# A nanobody against thioredoxin

The target is thioredoxin: MSDLVIEANSDNFGKIIEQGISLVDFWAPWCGPCKMQVPILEELAAETRDEARILKVNVDEAEDVAMKYGIQAIPTLILFKDGREVRRFVGVQSGESLANAITAQS

The starting nanobody, numbered sequentially along its chain: QVQLQESGGGLVQPGGSLRLSCAASGFIFSSYTMNWVRQAPGEGREWVSSISSDGDTTYYADSVKGRFTIARDNVKNTLYLLMDSLKSDDTAVYYCARDADEGGALYGDEDSWGQGTQVTVSS

Here is the predicted structure of the unmutated complex.
């Protein structure tokens, strides 16, 4: 079901984002809007599997990563290219908006 | 300054009912989606339910669907959670939370939430 969305944590986050295009969803179990974002990301991952990696990071379990990027409200989605933050979205985003952002970096 | 005050918790037997309230002030209540979140002893916080700013759209976690009802009164600036068919697994502190200013997001800072109201379902 969600095998296309990569679960990232403090140990593997940096490696995954260092090359190519990665869209990272910062979320938590207490976040209702985050639940609404999940099916959007699953569909996006299937549509963009050759362009980008779609990651999720649980901010309660990876506090150091969340702190590094100044995550205050969730969901927050950050688009990385070759390890650099190139775009940031706060709140639930449509698949079309995210897909367009990914394509703009290709 | 956003202020949220939960009330209505208590001790109840399994199968019982409770109505939680959250009095809101310091912001335009009718402009924000509102949420209930709970935290059981020794566990992390868990989302329970959300209601759109006008009250027309409601969302529930699978664990409470069919048993809990979220409602709001935009005249009284009050959020409600009607809990029926309570189980021991529902024992938790219940918090209300407003969506972030950006909409469709929640702040993680617990100081932005209230002190909560305790619900205890004892067998």
């Amino acid at each position: 079901m969600s095998d296309l969305v990569i679960e990232a944590n403090s140990d593997n986050f940096g490696k995954i984002i260092e090359q190519g295009i990665s869209l990272v969803d910062f979320w938590a179990p207490w976040c209702g809007p985050c639940k609404m974002q999940v099916p959007i990301l699953e569909e996006l991952a299937a549509e963009t599997r050759d362009e980008a990696r779609i990651l999720k990071v649980n901010v309660d379990e990876a506090e150091d990563v969340a702190m590094k990027y100044g995550i205050q409200a969730i969901p927050t989605l950050i688009l990385f290219k070759d390890g650099r933050e190139v775009r940031r979205f706060v709140g639930v985003q449509s698949g079309e908006s995210l897909a367009n952002a990914i394509t703009a970096q290709s | 300054q956003v202020q949220l005050q939960e009330s209505g918790g208590g001790l109840v037997q399994p199968g019982g009912s409770l109505r939680l309230s959250c009095a809101a002030s310091g912001f335009i209540f009718s402009s924000y989606t509102m949420n209930w979140v709970r935290q059981a002893p020794g566990e992390g916080r868990e989302w329970v339910s959300s209601i759109s700013s006008d009250g027309d759209t409601t969302y529930y976690a699978d664990s409470v669907k069919g048993r809990f009802t979220i409602a709001r009164d935009n005249v009284k600036n009050t959020l409600y959670l009607l809990m029926d068919s309570l189980k021991s697994d529902d024992t938790a502190v219940y918090y209300c939370a407003r969506d972030a200013d950006e909409g469709g997001a929640l702040y993680g800072d617990e100081d932005s939430w209230g002190q909560g109201t305790q619900v205890t379902v004892s067998s």

All structures and binding outcomes here are computational predictions, and none has been measured.

## The CDR3 loop

The first mutant has leucine in place of Glu102 and glutamine in place of Gly104, both in the nanobody's third binding loop, CDR3. Predicted affinity is lower than for the parent sequence, meaning the best design so far. Neither molecule docks convincingly, so contacts offer no explanation.

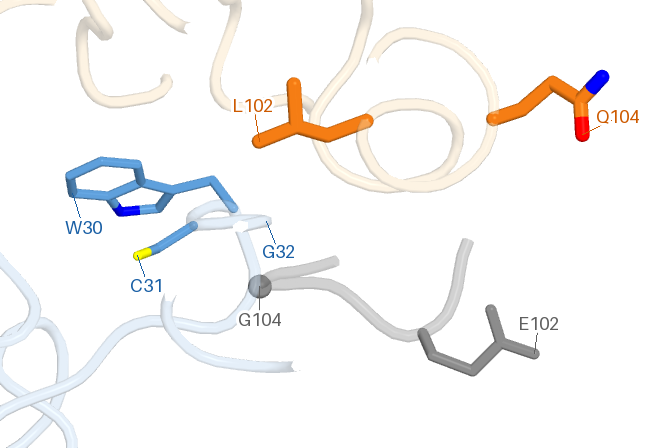
Leucine at 102 and glutamine at 104 near target Trp30, Cys31 and Gly32, with the old binder overlaid on the new pose (old side chains gray, new orange, target blue). Only one of the repeated predictions is pictured each time, with dashes for its possible hydrogen bonds; the discussion ignores those that don't recur across predictions.

Proline in place of Asp99, with glutamate in place of Tyr107, also lowers predicted affinity. The binding geometry stays uncertain, and the starting nanobody remains the parent sequence.

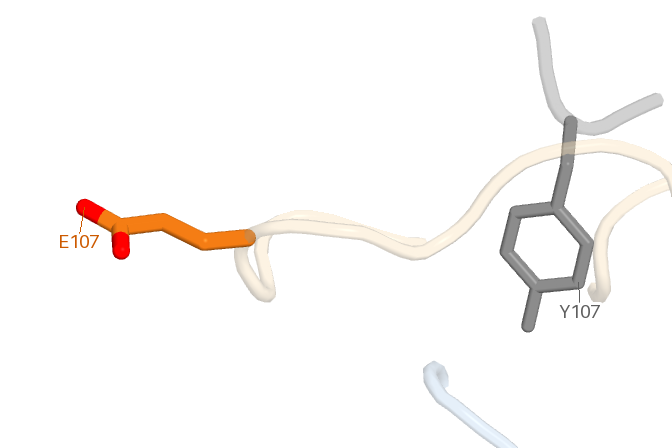
Glutamate in place of Tyr107, with the old binder overlaid on the new pose and no target residue nearby.

With phenylalanine in place of Ala105, predicted affinity is again lower. The aromatic ring adds hydrophobic surface, but no reliable binding arrangement emerges.

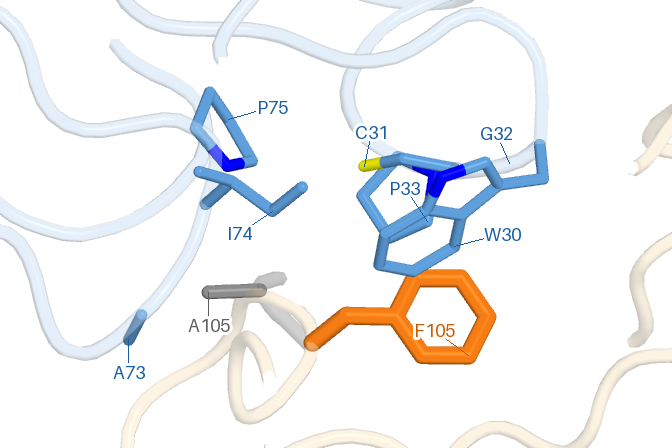
Phenylalanine in place of Ala105, near target Trp30, Pro33 and Ile74.

Serine in place of Gly104 gives far higher predicted affinity and is carried forward. The nanobody now has a defined pose, although Ser104 only grazes target Pro33, Ala73, Ile74, Pro75 and Gly91. Serine is less flexible than glycine and may steady its neighbours: Gly103 forms a backbone hydrogen bond with target Val92, as Ala105 does with target Ile74.

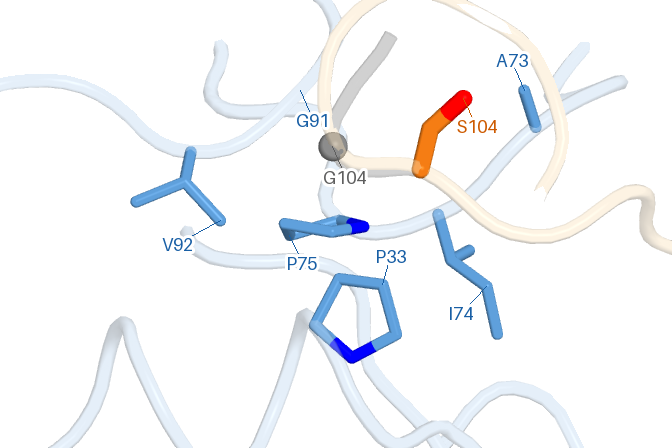
Serine in place of Gly104, near target Pro33, Ile74, Pro75 and Val92.

Glutamate in place of Gly103, together with glycine in place of Ser104, makes predicted affinity far lower. The backbone bond to target Val92 passes from binder position 103 to 104, and Ala105 loses its bond to target Ile74. The loop appears to slip out of register, and new contacts with target Cys31 and Val90 evidently do not compensate.

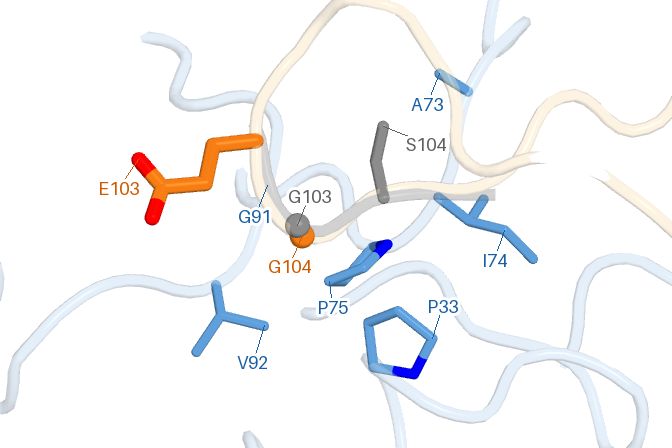
Glutamate at 103 and glycine at 104, near target Ile74, Gly91 and Val92.

Lysine in place of Tyr107 lowers predicted affinity sharply. The tyrosine lies against target Val59, Ala66, Ile71 and Ile74, hydrogen-bonds to the backbone of Val59, and pairs its main chain with that of target Gln72. The mutant has no dependable pose, plausibly because a charge is costly to bury in this nonpolar patch.

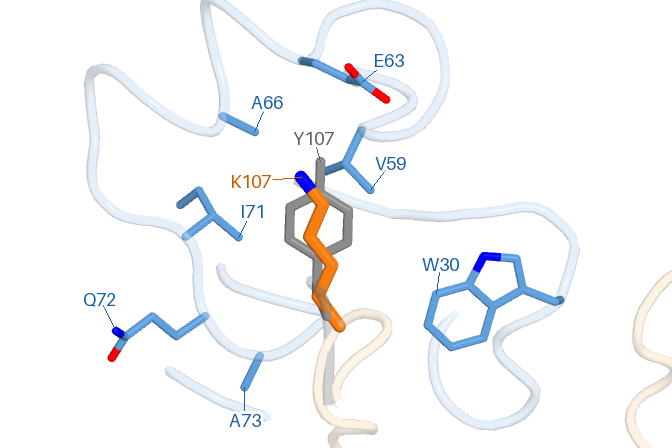
Lysine in place of Tyr107, near target Val59, Ala66, Ile71 and Gln72.

The next mutant combines isoleucine in place of Asp99, methionine in place of Gly103, leucine in place of Ala105 and isoleucine in place of Tyr107. Its predicted affinity is far lower. The original residues touch target Pro33 and supply backbone bonds to target Val92, Ile74 and Gln72, whereas the mutant cannot be placed reliably. No single mutation can be blamed.

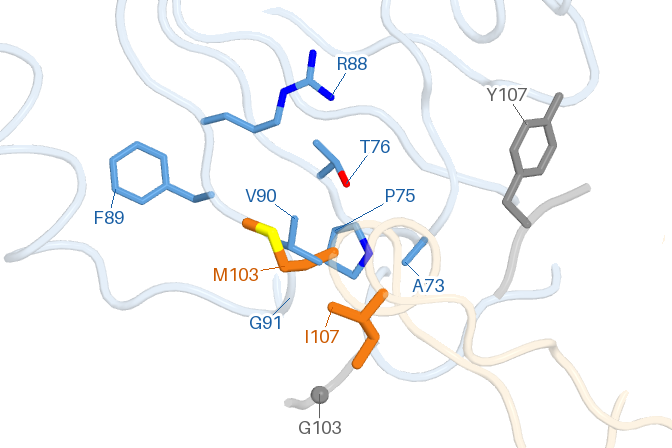
Isoleucine at 107 and methionine at 103, overlaid on the parent pose near target Ala73, Pro75 and Val90.

Glutamate in place of Asp99, tyrosine in place of Glu102, aspartate in place of Gly103 and asparagine in place of Leu106 together give much lower predicted affinity. The pose becomes uncertain. Binder Glu102 and Leu106 only skim the target in the parent, so disturbing the hydrogen-bonded Gly103 is one possible cause, though it is not tested alone.

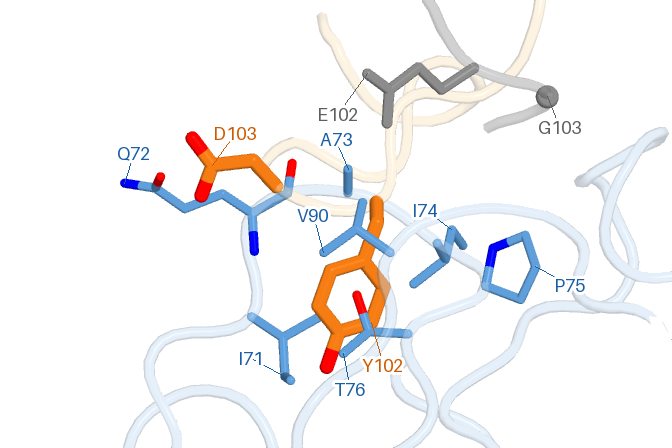
Tyrosine at 102 and aspartate at 103, overlaid on the parent pose near target Ala73, Pro75 and Val90.

## CDR2 and the far end of CDR3

With isoleucine in place of Tyr59, in CDR2, predicted affinity is far lower. Either side chain rests on target Met36, but the binder's framework residue Trp47 loses its own contact with that methionine. The flat tyrosine ring may support a packing arrangement that branched isoleucine cannot.

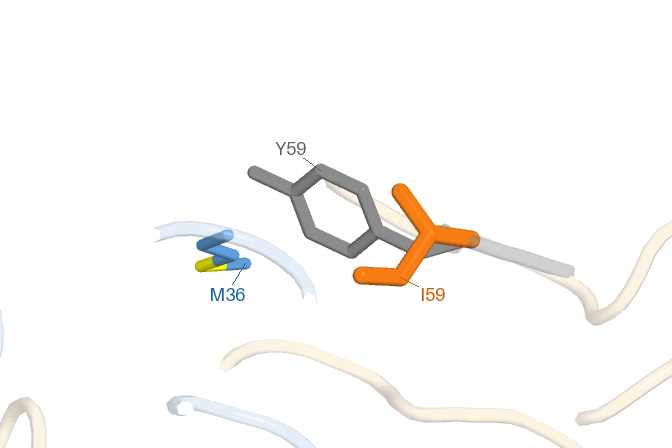
Isoleucine in place of Tyr59, beside target Met36.

Leucine in place of Tyr107 leaves predicted affinity essentially unchanged, and the parent sequence keeps tyrosine. Leucine gives up the hydrogen bond to target Val59 and the contact with target Ala66, but retains the backbone bond to target Gln72 and lies against target Trp30, Val59, Ile71 and Ile74. Nonpolar packing thus seems able to stand in for the tyrosine hydroxyl.

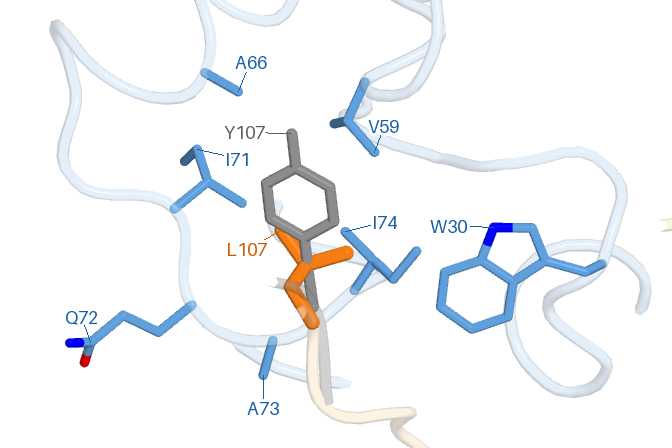
Leucine in place of Tyr107, among target Trp30, Val59, Ile71 and Ile74.

Leucine in place of Thr57 in CDR2, with lysine in place of Asp109 in CDR3, yields far lower predicted affinity. The pose is no longer well defined. Neither original residue touches the target consistently, so direct contacts do not explain the loss.

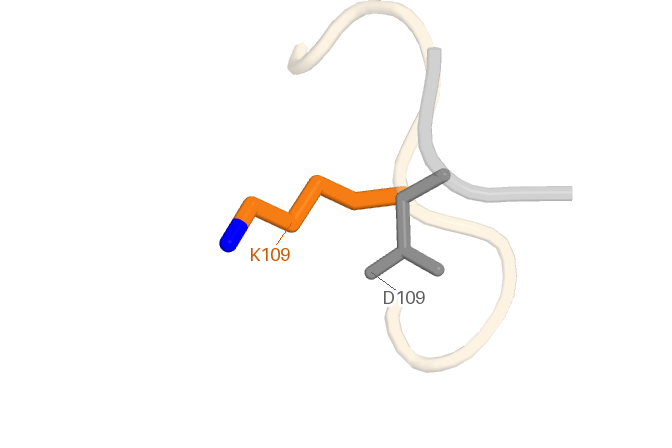
Lysine in place of Asp109, with no target residue close enough to draw.

## CDR3 and the surface around target Trp30 and Ile74

Methionine in place of Ala105 raises predicted affinity and joins the parent sequence. The backbone bond to target Ile74 persists, while the longer side chain reaches target Trp30, Cys31 and Pro33. Flexible and unbranched, methionine probably moulds to a nonpolar surface beyond alanine's reach.

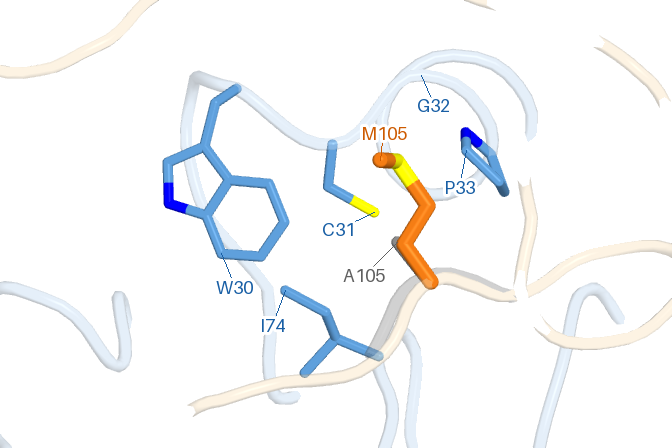
Methionine in place of Ala105, near target Trp30, Cys31, Pro33 and Ile74.

Glycine in place of Ser104, now on its own, makes predicted affinity far lower. Position 104 touches the target lightly either way, but binder Gly103 loses its bond to target Val92, and binder Trp47 trades target Met36 for Cys31. This supports the idea that serine acts through loop shape.

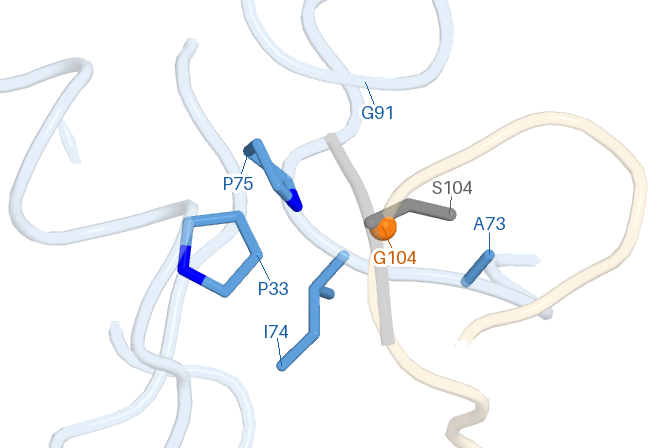
Glycine in place of Ser104, near target Pro33, Ile74, Pro75 and Gly91.

For isoleucine in place of Met105, predicted affinity is also far lower. Methionine's fit against target Trp30, Cys31 and Pro33 gives way to an uncertain pose. Both residues are hydrophobic, but isoleucine branches next to the backbone, where it may crowd the hydrogen bond to target Ile74.

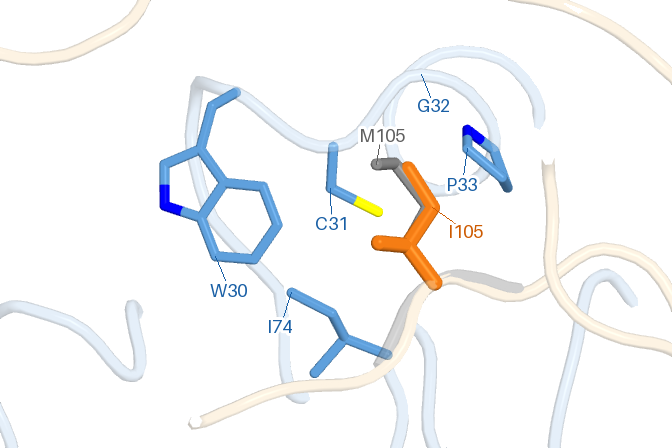
Isoleucine in place of Met105, near target Trp30, Cys31, Pro33 and Ile74.

Glutamate in place of Asp99 and leucine in place of Tyr107 together give higher predicted affinity, and both are kept. Glu99 meets target Pro33, as aspartate does. Leu107 loses tyrosine's contacts with target Val59 and Ala66, gains target Trp30, and preserves the backbone bond to target Gln72. Leucine alone is neutral in the earlier Ala105 background, so the gain could reflect Glu99, cooperation with Met105, or both.

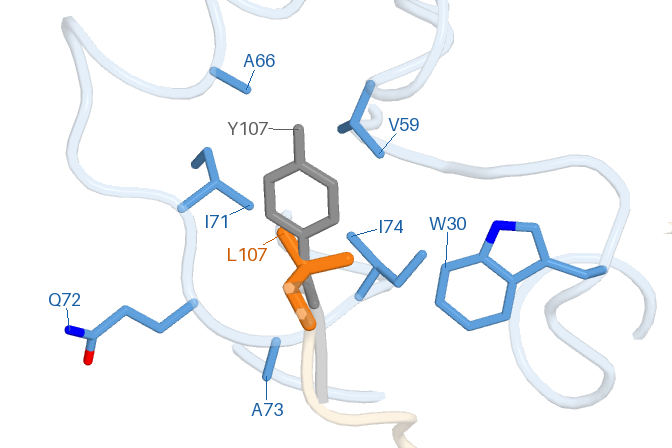
Leucine in place of Tyr107, near target Trp30, Ile71, Gln72 and Ile74.

The next mutant has isoleucine in place of both Glu99 and Gly103, aspartate in place of Ser104 and tyrosine in place of Met105. Predicted affinity falls steeply. In the parent, these residues touch target Trp30, Cys31 and Pro33 and bond to the backbone of target Ile74 and Val92, but the mutant settles into no clear arrangement. Added bulk and charge may be too much for this closely fitted stretch, although the four effects cannot be told apart.

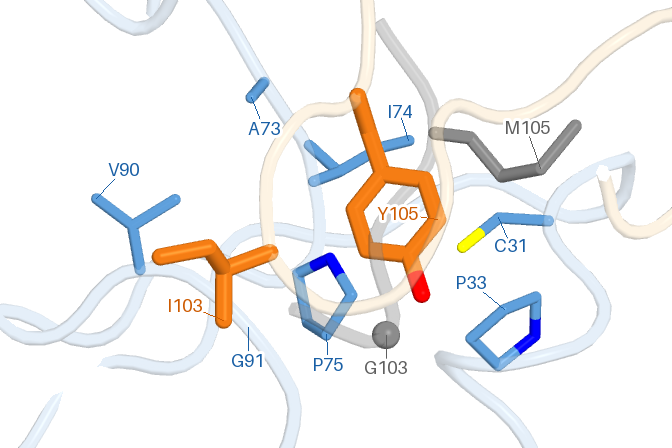
Tyrosine at 105 and isoleucine at 103, near target Cys31, Pro33, Ile74 and Val90.

Another mutant carries asparagine in place of Ala100, proline in place of Asp101, aspartate in place of Glu102 and serine in place of Leu106. Predicted affinity is higher, and all four are retained. Contacts explain little: Asn100 now brushes target Ala73, Pro101 makes no lasting contact, and positions 102 and 106 remain peripheral. Proline may stiffen the loop, but its effect cannot be separated from the others.

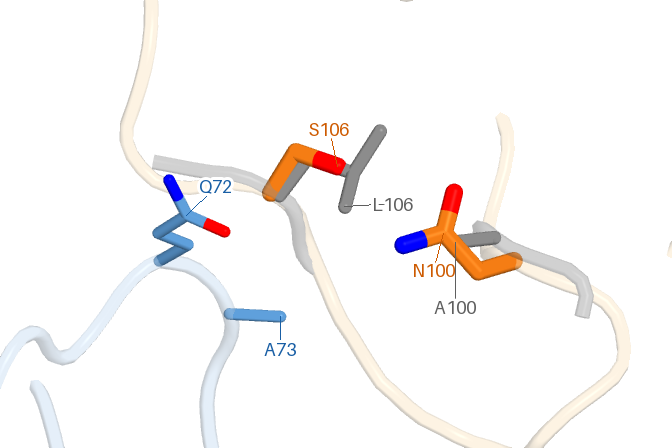
Serine at 106 and asparagine at 100, near target Gln72 and Ala73.

## The whole interface

This last mutant is the best design overall, with far higher predicted affinity than the starting nanobody. Its mutations all lie in CDR3: Glu99, Asn100, Pro101, Asp102, Ser104, Met105, Ser106 and Leu107.

Its sequence is: QVQLQESGGGLVQPGGSLRLSCAASGFIFSSYTMNWVRQAPGEGREWVSSISSDGDTTYYADSVKGRFTIARDNVKNTLYLLMDSLKSDDTAVYYCARENPDGSMSLGDEDSWGQGTQVTVSS

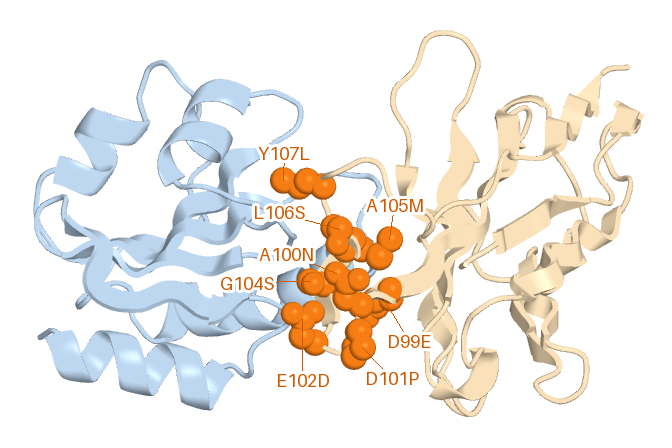
The final complex, with thioredoxin in pale blue, the nanobody in pale orange and the side chains that differ from the start as orange spheres.

The predictions favor a binder that pairs its backbone with thioredoxin's and covers the nonpolar surface alongside. Binder Gly103, Met105 and Leu107 form main-chain hydrogen bonds with target Val92, Ile74 and Gln72, respectively. The nanobody's framework residues Val37, Arg45, Trp47 and Trp113 gather around target Trp30, and Trp47 also bonds to the backbone of target Pro29. Binder Trp47 and Tyr59 both rest on target Met36, while Glu99 lies against target Pro33.

Within CDR3, the favored pattern is glycine at 103, serine at 104, flexible methionine at 105 against target Trp30, Cys31 and Pro33, and leucine or tyrosine at 107 against target Ile71 and Ile74. In CDR2, aromatic Tyr59 is worth keeping. Single mutations argue against glycine at 104, isoleucine or phenylalanine at 105, lysine at 107 and isoleucine at 59. Every mutant that replaces Gly103 also has far lower predicted affinity, though each carries other changes. Hydrophobicity alone is therefore a poor guide: the predictions favor nonpolar side chains whose shape fits the surface and leaves the backbone pairing intact.